Designing a minibinder for ribosomal protein bS16

The target is bS16, a protein of the small subunit of the bacterial ribosome. Its binding site spans strands, loops and a helix, mixing hydrophobic patches with positively charged side chains.

Target sequence: MAVVIRLSRKGQKKRPFYRLVAAEKGSKRDGRFLEILGTYNPMLEEEKENLPKISLKEDRIQYWLGNGALPTKVARSVIFKGSETLKKEITETENARIEKKRAKRKARAAKQKSAA

Starting binder, 94 residues: SSEEIGRKLEELVKEKKFREFAKFAINKLEELSKKKDKYGIDMLLIDIGEALDEAKISEIKEIIKLMQEFAKEKGFKKFKIILKKFIILRKNKQ

Backbone model:
Amino acid sequence: MAVVIRLSRKGQKKRPFYRLVAAEKGSKRDGRFLEILGTYNPMLEEEKENLPKISLKEDRIQYWLGNGALPTKVARSVIFKGSETLKKEITETENARIEKKRAKRKARAAKQKSAA
Amino acid sequence: SSEEIGRKLEELVKEKKFREFAKFAINKLEELSKKKDKYGIDMLLIDIGEALDEAKISEIKEIIKLMQEFAKEKGFKKFKIILKKFIILRKNKQ
């Protein structure tokens, strides 16, 4: 069962915002989610309202990422903008996966070369 | 409602109705651009990005091409700048 971290639009028609949510991949996007992980309000004037546009539950995001949840590309961008800590952790995980795939390709190519 | 726009975009991608997706997206972006609704544009770009997350790279390129074609037909010149914002949104740098 795959878990996705995605944005869900909420709020009133004139004052919409987004919730960052953990949800099962393939579930209906407008109904069910597993957990609310944060908010993104692009209309919010941070200095005037003394509130951040992006508010993240970093420990809960870390929990879901550690359990194999994948953010959508847009959700990833929002997380990166809202948390340097999560940006570093996600980037390190992505780089490790890339390096692991490169090592597997190199080992496979070496095996084919020695068998020829 | 705002939730229905995202739902419609996702359905169009899922059903491979890429021309309908591009037409719908451009009409909505042009409407918001004429109203000078900067936040509405940004939020619609988020909805578009979420709808395209499961699409293949080849499908995304086709949709962007169709959006560019429809924008040109309508004389929607500001789409060039909006597309630039969309490309940046899908990267990790803002």
């Amino acid at each position: 069962m795959a878990v996705v971290i995605r944005l869900s639009r909420k709020g009133q028609k004139k004052r919409p915002f987004y919730r960052l949510v953990a949800a099962e991949k393939g579930s209906k996007r407008d109904g069910r989610f597993l957990e609310i992980l944060g908010t993104y309000n692009p209309m919010l004037e941070e200095e005037k309202e003394n509130l951040p546009k992006i508010s993240l539950k970093e420990d809960r995001i870390q929990y879901w990422l550690g359990n194999g949840a994948l953010p959508t590309k847009v959700a990833r961008s929002v997380i990166f903008k809202g948390s340097e800590t999560l940006k570093k952790e996600i980037t390190e995980t992505e780089n490790a996966r890339i390096e692991k795939k490169r090592a597997k390709r190199k080992a496979r190519a070496a095996k084919q070369k020695s068998a020829a | 409602s705002s939730e229905e726009i995202g739902r419609k975009l996702e359905e169009l991608v899922k059903e491979k109705k890429f021309r309908e997706f591009a037409k719908f997206a451009i009409n909505k972006l042009e409407e918001l651009s004429k109203k000078k609704d900067k936040y509405g544009i940004d939020m619609l770009l988020i909805d578009i990005g979420e709808a395209l997350d499961e699409a293949k790279i080849s499908e995304i390129k086709e949709i962007i091409k169709l959006m560019q074609e429809f924008a040109k037909e309508k004389g929607f010149k500001k789409f060039k700048i909006i597309l630039k914002k969309f490309i940046i949104l899908r990267k990790n740098k803002q």

The binder's third helix supplies most of the starting interface, helped by helices 1 and 5. Every structure and binding outcome here is computed rather than measured. Residues belong to the binder unless marked as the target's.

1. Q: Does Glu10Arg/Leu44Arg/Leu89Ala push affinity up or down? A: Far down, the prediction says. Originally, Leu89 rests against target Val74, while Glu10 and Leu44 graze target Arg29 and Arg9, respectively. The variant has no reliable placement. Charge repulsion and lost hydrophobic bulk could both contribute.

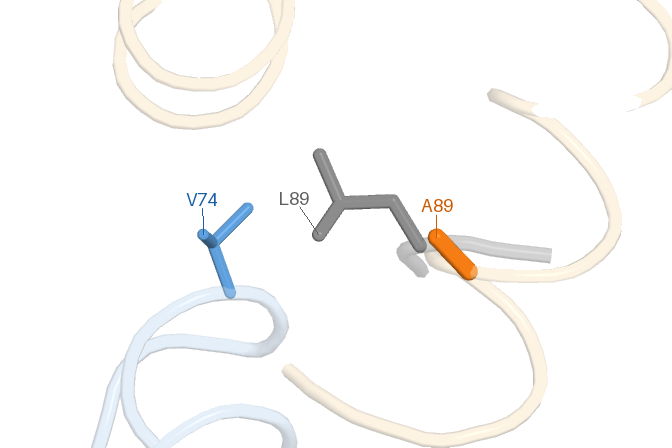
Leu89Ala beside target Val74, overlaid on the earlier pose, with the old side chain gray, the new one orange and the target blue. Here and below, any dashes link polar atoms that lie close in one sampled model; a bond that most other predictions lack is treated as absent in the text.

2. Q: Any binding penalty from Ile60Val? A: None; it's a predicted bonus, and the replacement stays. Neither side chain at this helix 4 position keeps contact with the target. Elsewhere, Asp47 gains a salt bridge to target Arg29 and Asn92 leaves target Phe80, so the smaller valine may act indirectly, through the binder's own packing.

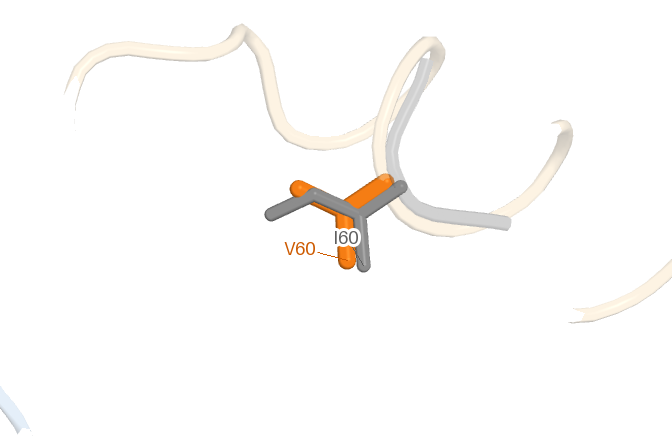
Ile60Val, with no target residue near enough to draw.

3. Q: Is Glu50Asp/Ile88Leu/Lys91Leu an improvement over the best design so far? A: No, predicted binding is far worse, with no convincing complex. Glu50, on helix 3, hydrogen-bonds to target Thr72 and the backbone of target Leu7, and the shorter aspartate may not reach them. Ile88 and Lys91 have little or no target contact, though their replacements could also matter.

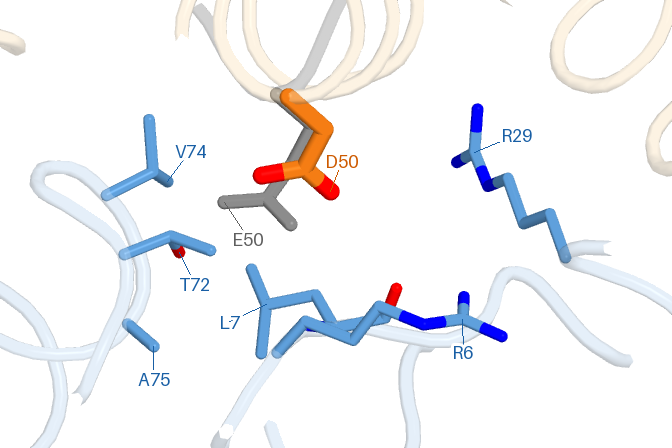
Glu50Asp among target Leu7, Arg29 and Thr72.

4. Q: Would Glu50Gln outcompete the best design so far? A: It is expected to lose badly, and no dependable bound arrangement emerges. Glutamine keeps glutamate's length and can still hydrogen-bond, but it is neutral. That suggests the negative charge matters beside target Arg29.

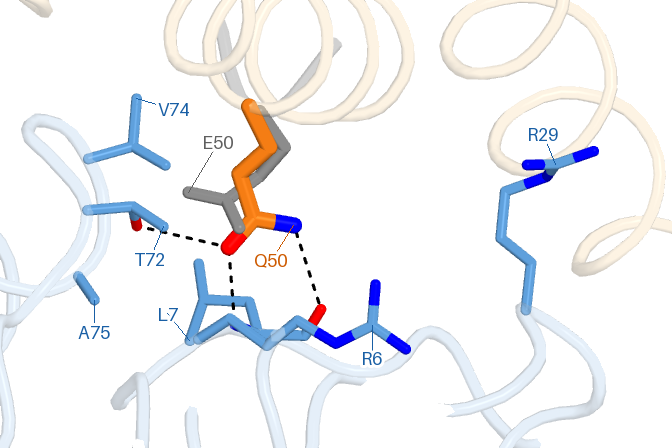
Glu50Gln among target Arg6, Leu7, Arg29 and Thr72.

5. Q: How does Asp47Glu/Asp53Lys/Asn92Ala affect recognition of the target? A: Modelled recognition suffers greatly, leaving the new contacts uncertain. Asp47 forms salt bridges with target Arg9 and Arg29, Asp53 hydrogen-bonds to the backbone of target Lys73, and Asn92 is peripheral. A longer acid might misalign those bridges, while lysine might be repelled by target Lys73.

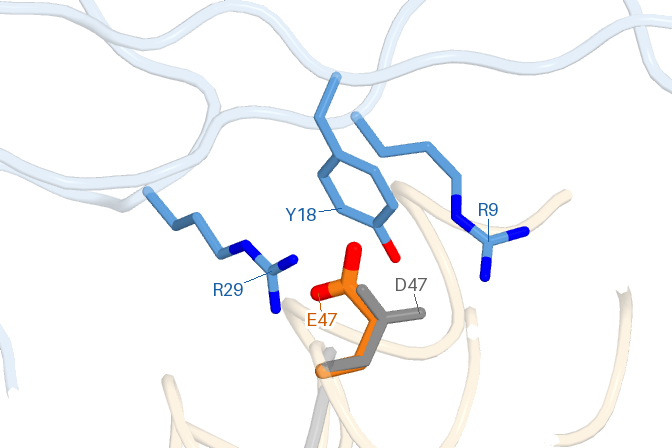
Asp47Glu, overlaid on the earlier pose, with target Arg9, Tyr18 and Arg29.

6. Q: Does Glu50Phe move affinity up or down? A: Sharply down in the prediction, with no trustworthy pose. Phenylalanine's bulky ring has no charge and cannot reproduce glutamate's hydrogen bonds to target Leu7 and Thr72, which probably makes it a poor match for this spot.

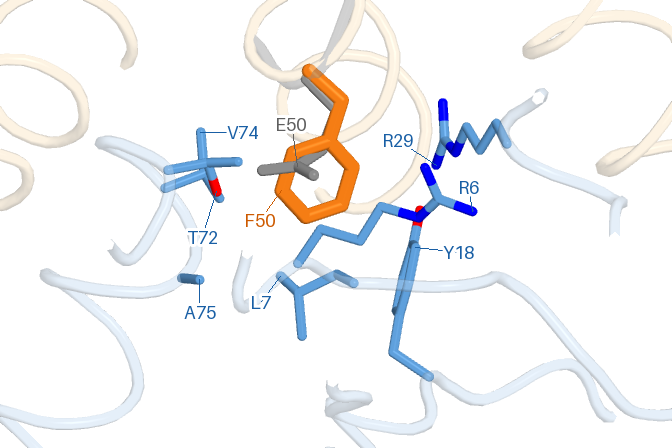
Glu50Phe, overlaid on the earlier pose, with target Leu7, Tyr18, Arg29 and Thr72.

7. Q: Any binding penalty from Glu10Arg/Tyr39Leu/Leu89Phe? A: Yes, a large predicted one, and the binder cannot be placed with confidence. Beforehand, Glu10 hydrogen-bonds to the backbone of target Arg29, Tyr39 lies against target Pro42 and Met43, and Leu89 meets target Val74. Like charges or reshaped hydrophobic contacts could be responsible, but this step cannot separate them.

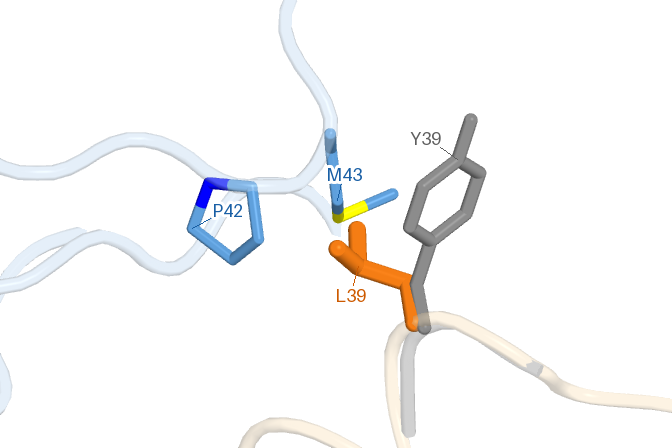
Tyr39Leu, overlaid on the earlier pose, with target Pro42 and Met43.

8. Q: Is Ser2Glu an improvement for binding? A: No, it's a major computed setback. Ser2, at the start of helix 1, sits against target Arg9, so an acid looks attractive, yet the variant finds no credible fit. The contacts don't explain this, although space may be tight.

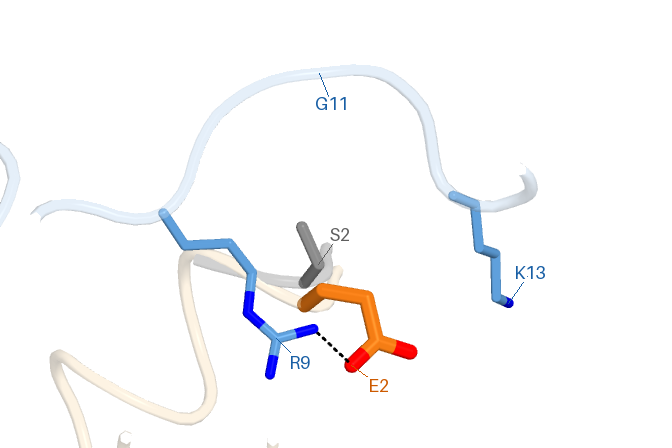
Ser2Glu near target Arg9, Gly11 and Lys13.

9. Q: Would Phe86Leu outcompete the best design so far? A: Plausibly yes, by the prediction, and it is carried forward. This helix 5 position has no lasting target contact before or after, so the effect is probably indirect. The Met43 backbone gains a hydrogen bond to target Arg9, while Glu50 picks up target Val74 but loses its bond to target Leu7.

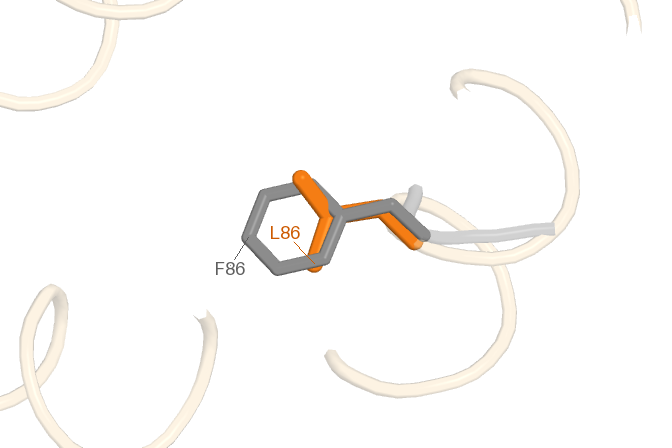
Phe86Leu, with no target residue near enough to draw.

10. Q: What does Glu10Asp/Glu30Lys/Asp42Glu do to recognition? A: Predicted recognition improves greatly, and all three are kept. Where Glu10 simply leans on target Arg29, Asp10 forms a salt bridge. On helix 3, the longer Glu42 hydrogen-bonds to target Tyr40, whereas Asp42 has no steady partner. Position 30, on helix 2, stays out of contact. Met43 also gains packing with target Phe17, as does Ile46 with target Leu7, and Glu50 recovers its lost hydrogen bond. No single replacement can take the credit.

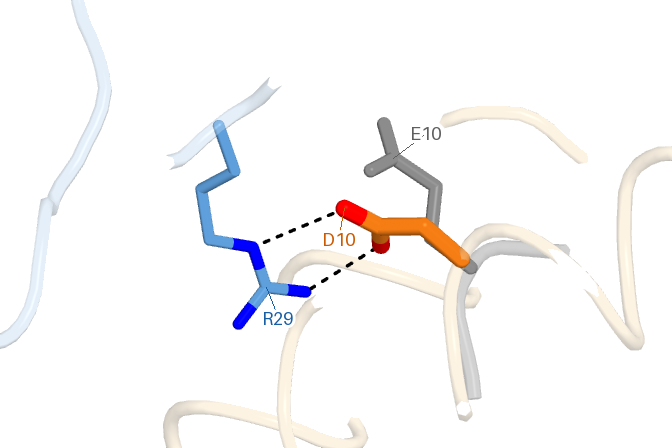
Glu10Asp beside target Arg29.

11. Q: Does Met43Ile/Glu50Tyr/Lys91Trp send affinity up or down? A: Far down, as modelled, without a reliable complex. Flexible Met43 nestles among target Pro16, Phe17, Tyr18 and Pro42, where branched isoleucine may fit poorly. Tyrosine removes the charge at position 50, echoing phenylalanine, and tryptophan adds bulk at a loop position that only skims the target.

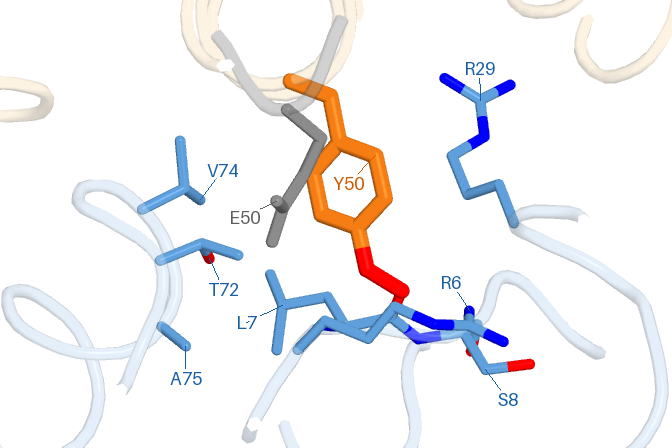
Glu50Tyr among target Leu7, Ser8, Arg29 and Thr72.

12. Q: Any binding penalty from Glu42Ala/Asp53Tyr/Leu89Ala? A: Yes, a heavy one is predicted, and the pose is unresolved. Alanines cannot supply Glu42's hydrogen bond to target Tyr40 or Leu89's bulk against target Val74. Tyrosine may also crowd Asp53's place beside target Thr72 and Lys73.

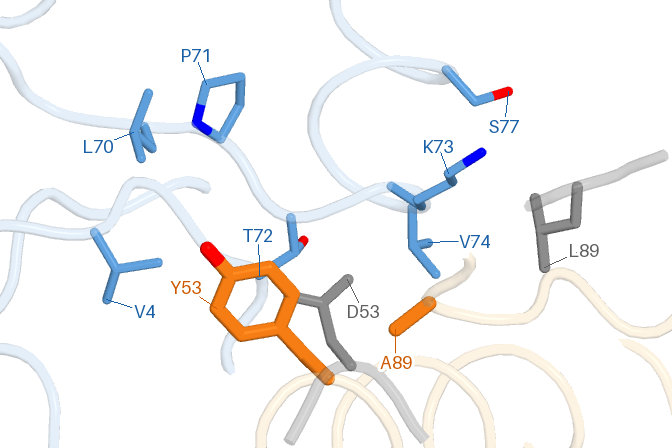
Asp53Tyr and Leu89Ala near target Thr72, Lys73, Val74 and Ser77.

13. Q: Is Gly6Arg an improvement over the best design so far? A: No, predicted binding is worse. Gly6, on helix 1, only brushes target Arg29, whereas arginine hydrogen-bonds to the backbone of target Leu7. However, Met43 loses its contacts with target Arg9 and Phe17, and Ile46 loses target Leu7. The new bond seems to come at helix 3's expense.

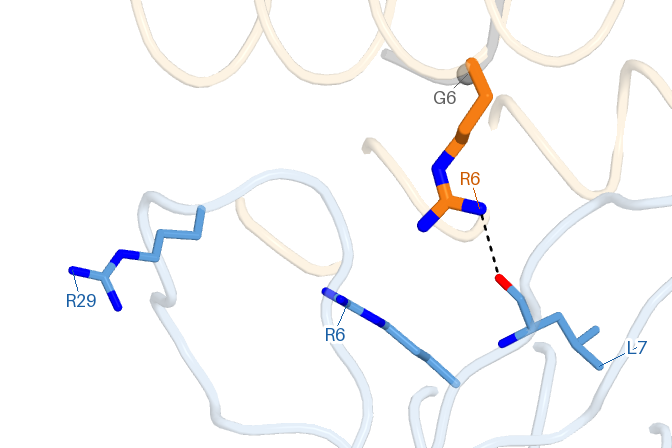
Gly6Arg near target Arg6, Leu7 and Arg29.

14. Q: Would Arg7Glu outcompete the best design so far? A: Plausibly not; they look evenly matched in the prediction, so Arg7 stays. Its salt bridge from helix 1 to target Asp30 becomes a like-charge pairing, and Met43 loses its bond to target Arg9. Glu3 no longer sits close to target Asp30, which may compensate.

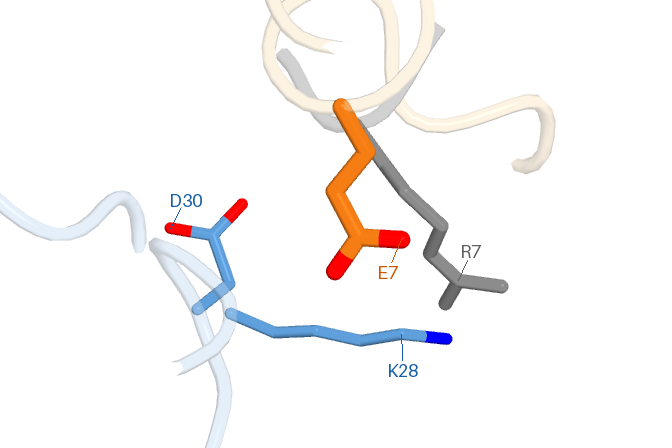
Arg7Glu near target Lys28 and Asp30.

15. Q: How does Lys91Glu affect recognition? A: Computed recognition looks essentially the same, and the replacement is not kept. Lys91 grazes target Arg76 and Ser77, while Glu91 hydrogen-bonds through its backbone to target Arg76. Asn92 also settles against target Ser77 and Phe80, but these loop contacts apparently add little.

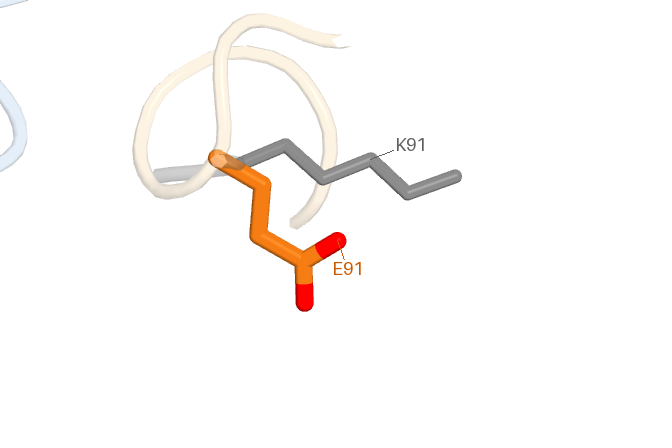
Lys91Glu, with no target residue near enough to draw.

16. Q: Does Lys93Asn push affinity up or down? A: Neither, it seems from the prediction, so Lys93 remains. Both side chains only brush target Arg76 from the binder's tail, which may be why removing the charge matters so little.

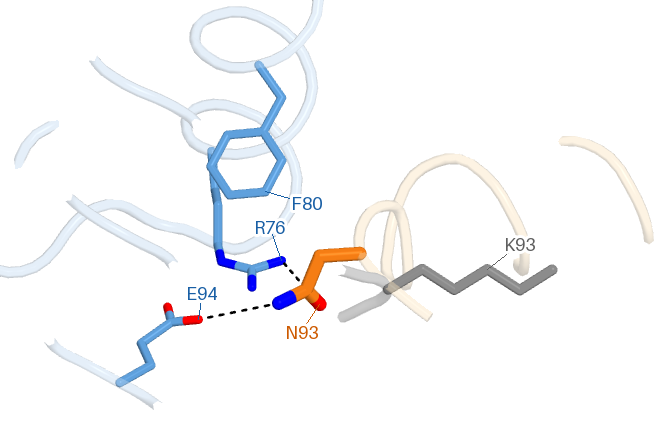
Lys93Asn near target Arg76, Phe80 and Glu94.

17. Q: Any binding penalty from Ile57Pro? A: None is predicted, and no bonus either, so Ile57 stays. Neither residue holds a contact with the target. Proline often disrupts helices, but may be tolerated this early in helix 4.

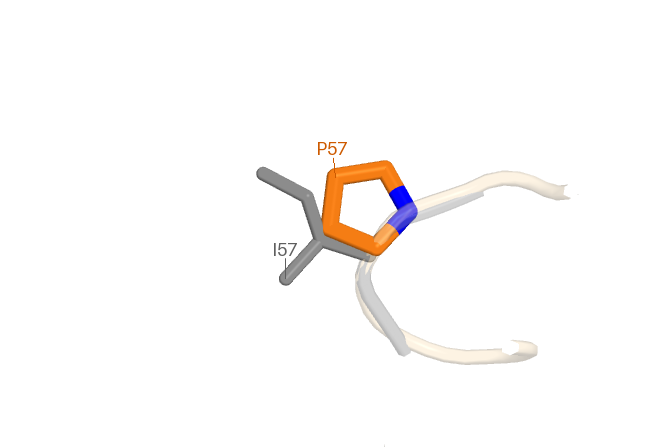
Ile57Pro, with no target residue near enough to draw.

18. Q: Is Glu50Gln, now made in the updated binder, an improvement? A: No, modelled binding is worse, though less drastically than in step 4. Glutamine preserves the hydrogen bonds to target Leu7 and Thr72 and touches target Arg6, but loses target Val74, while Ile46 slips off target Leu7. With those bonds intact, the missing charge is again a likely cause.

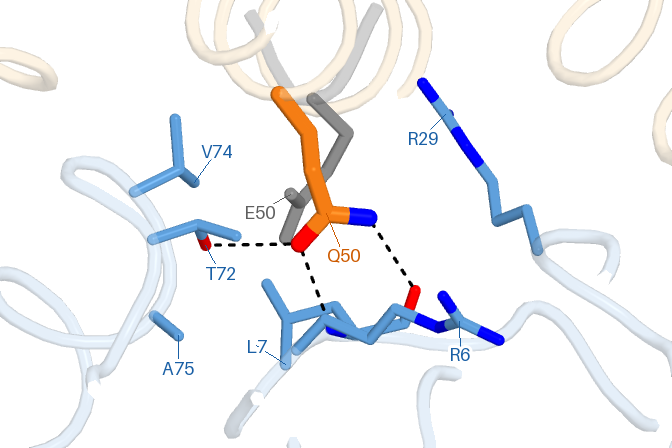
Glu50Gln among target Arg6, Leu7, Arg29, Thr72 and Val74.

The overall best is the design from step 10, carrying Glu10Asp/Glu30Lys/Asp42Glu/Ile60Val/Phe86Leu. It is predicted to bind far better than the start, with a confidently modelled interface.

Final sequence: SSEEIGRKLDELVKEKKFREFAKFAINKLKELSKKKDKYGIEMLLIDIGEALDEAKISEVKEIIKLMQEFAKEKGFKKFKIILKKLIILRKNKQ

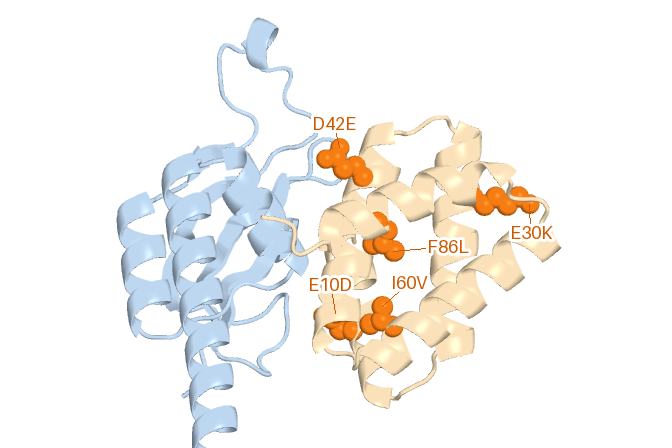
The final complex, with the target pale blue, the binder pale orange and side chains that differ from the start as orange spheres.

For this target, the predictions favor a helix 3 that combines hydrophobic packing with well-placed acids. Tyr39, Met43 and Ile46 cover the surface around target Tyr18 and Pro42. Asp47 pairs with target Arg9 and Arg29, while Glu42, Glu50 and Asp53 supply hydrogen bonds. The evidence is clearest for glutamate at position 50, where both glutamine and phenylalanine lose on their own.

Around that helix, the predictions favor designs with Asp10 facing target Arg29 and Leu89 on target Val74, though neither is tested alone, along with the smaller Val60 and Leu86 away from the interface. They argue against neutral or aromatic residues at position 50, glutamate at position 2 and arginine at position 6, and show little to gain from the single replacements tried in the tail.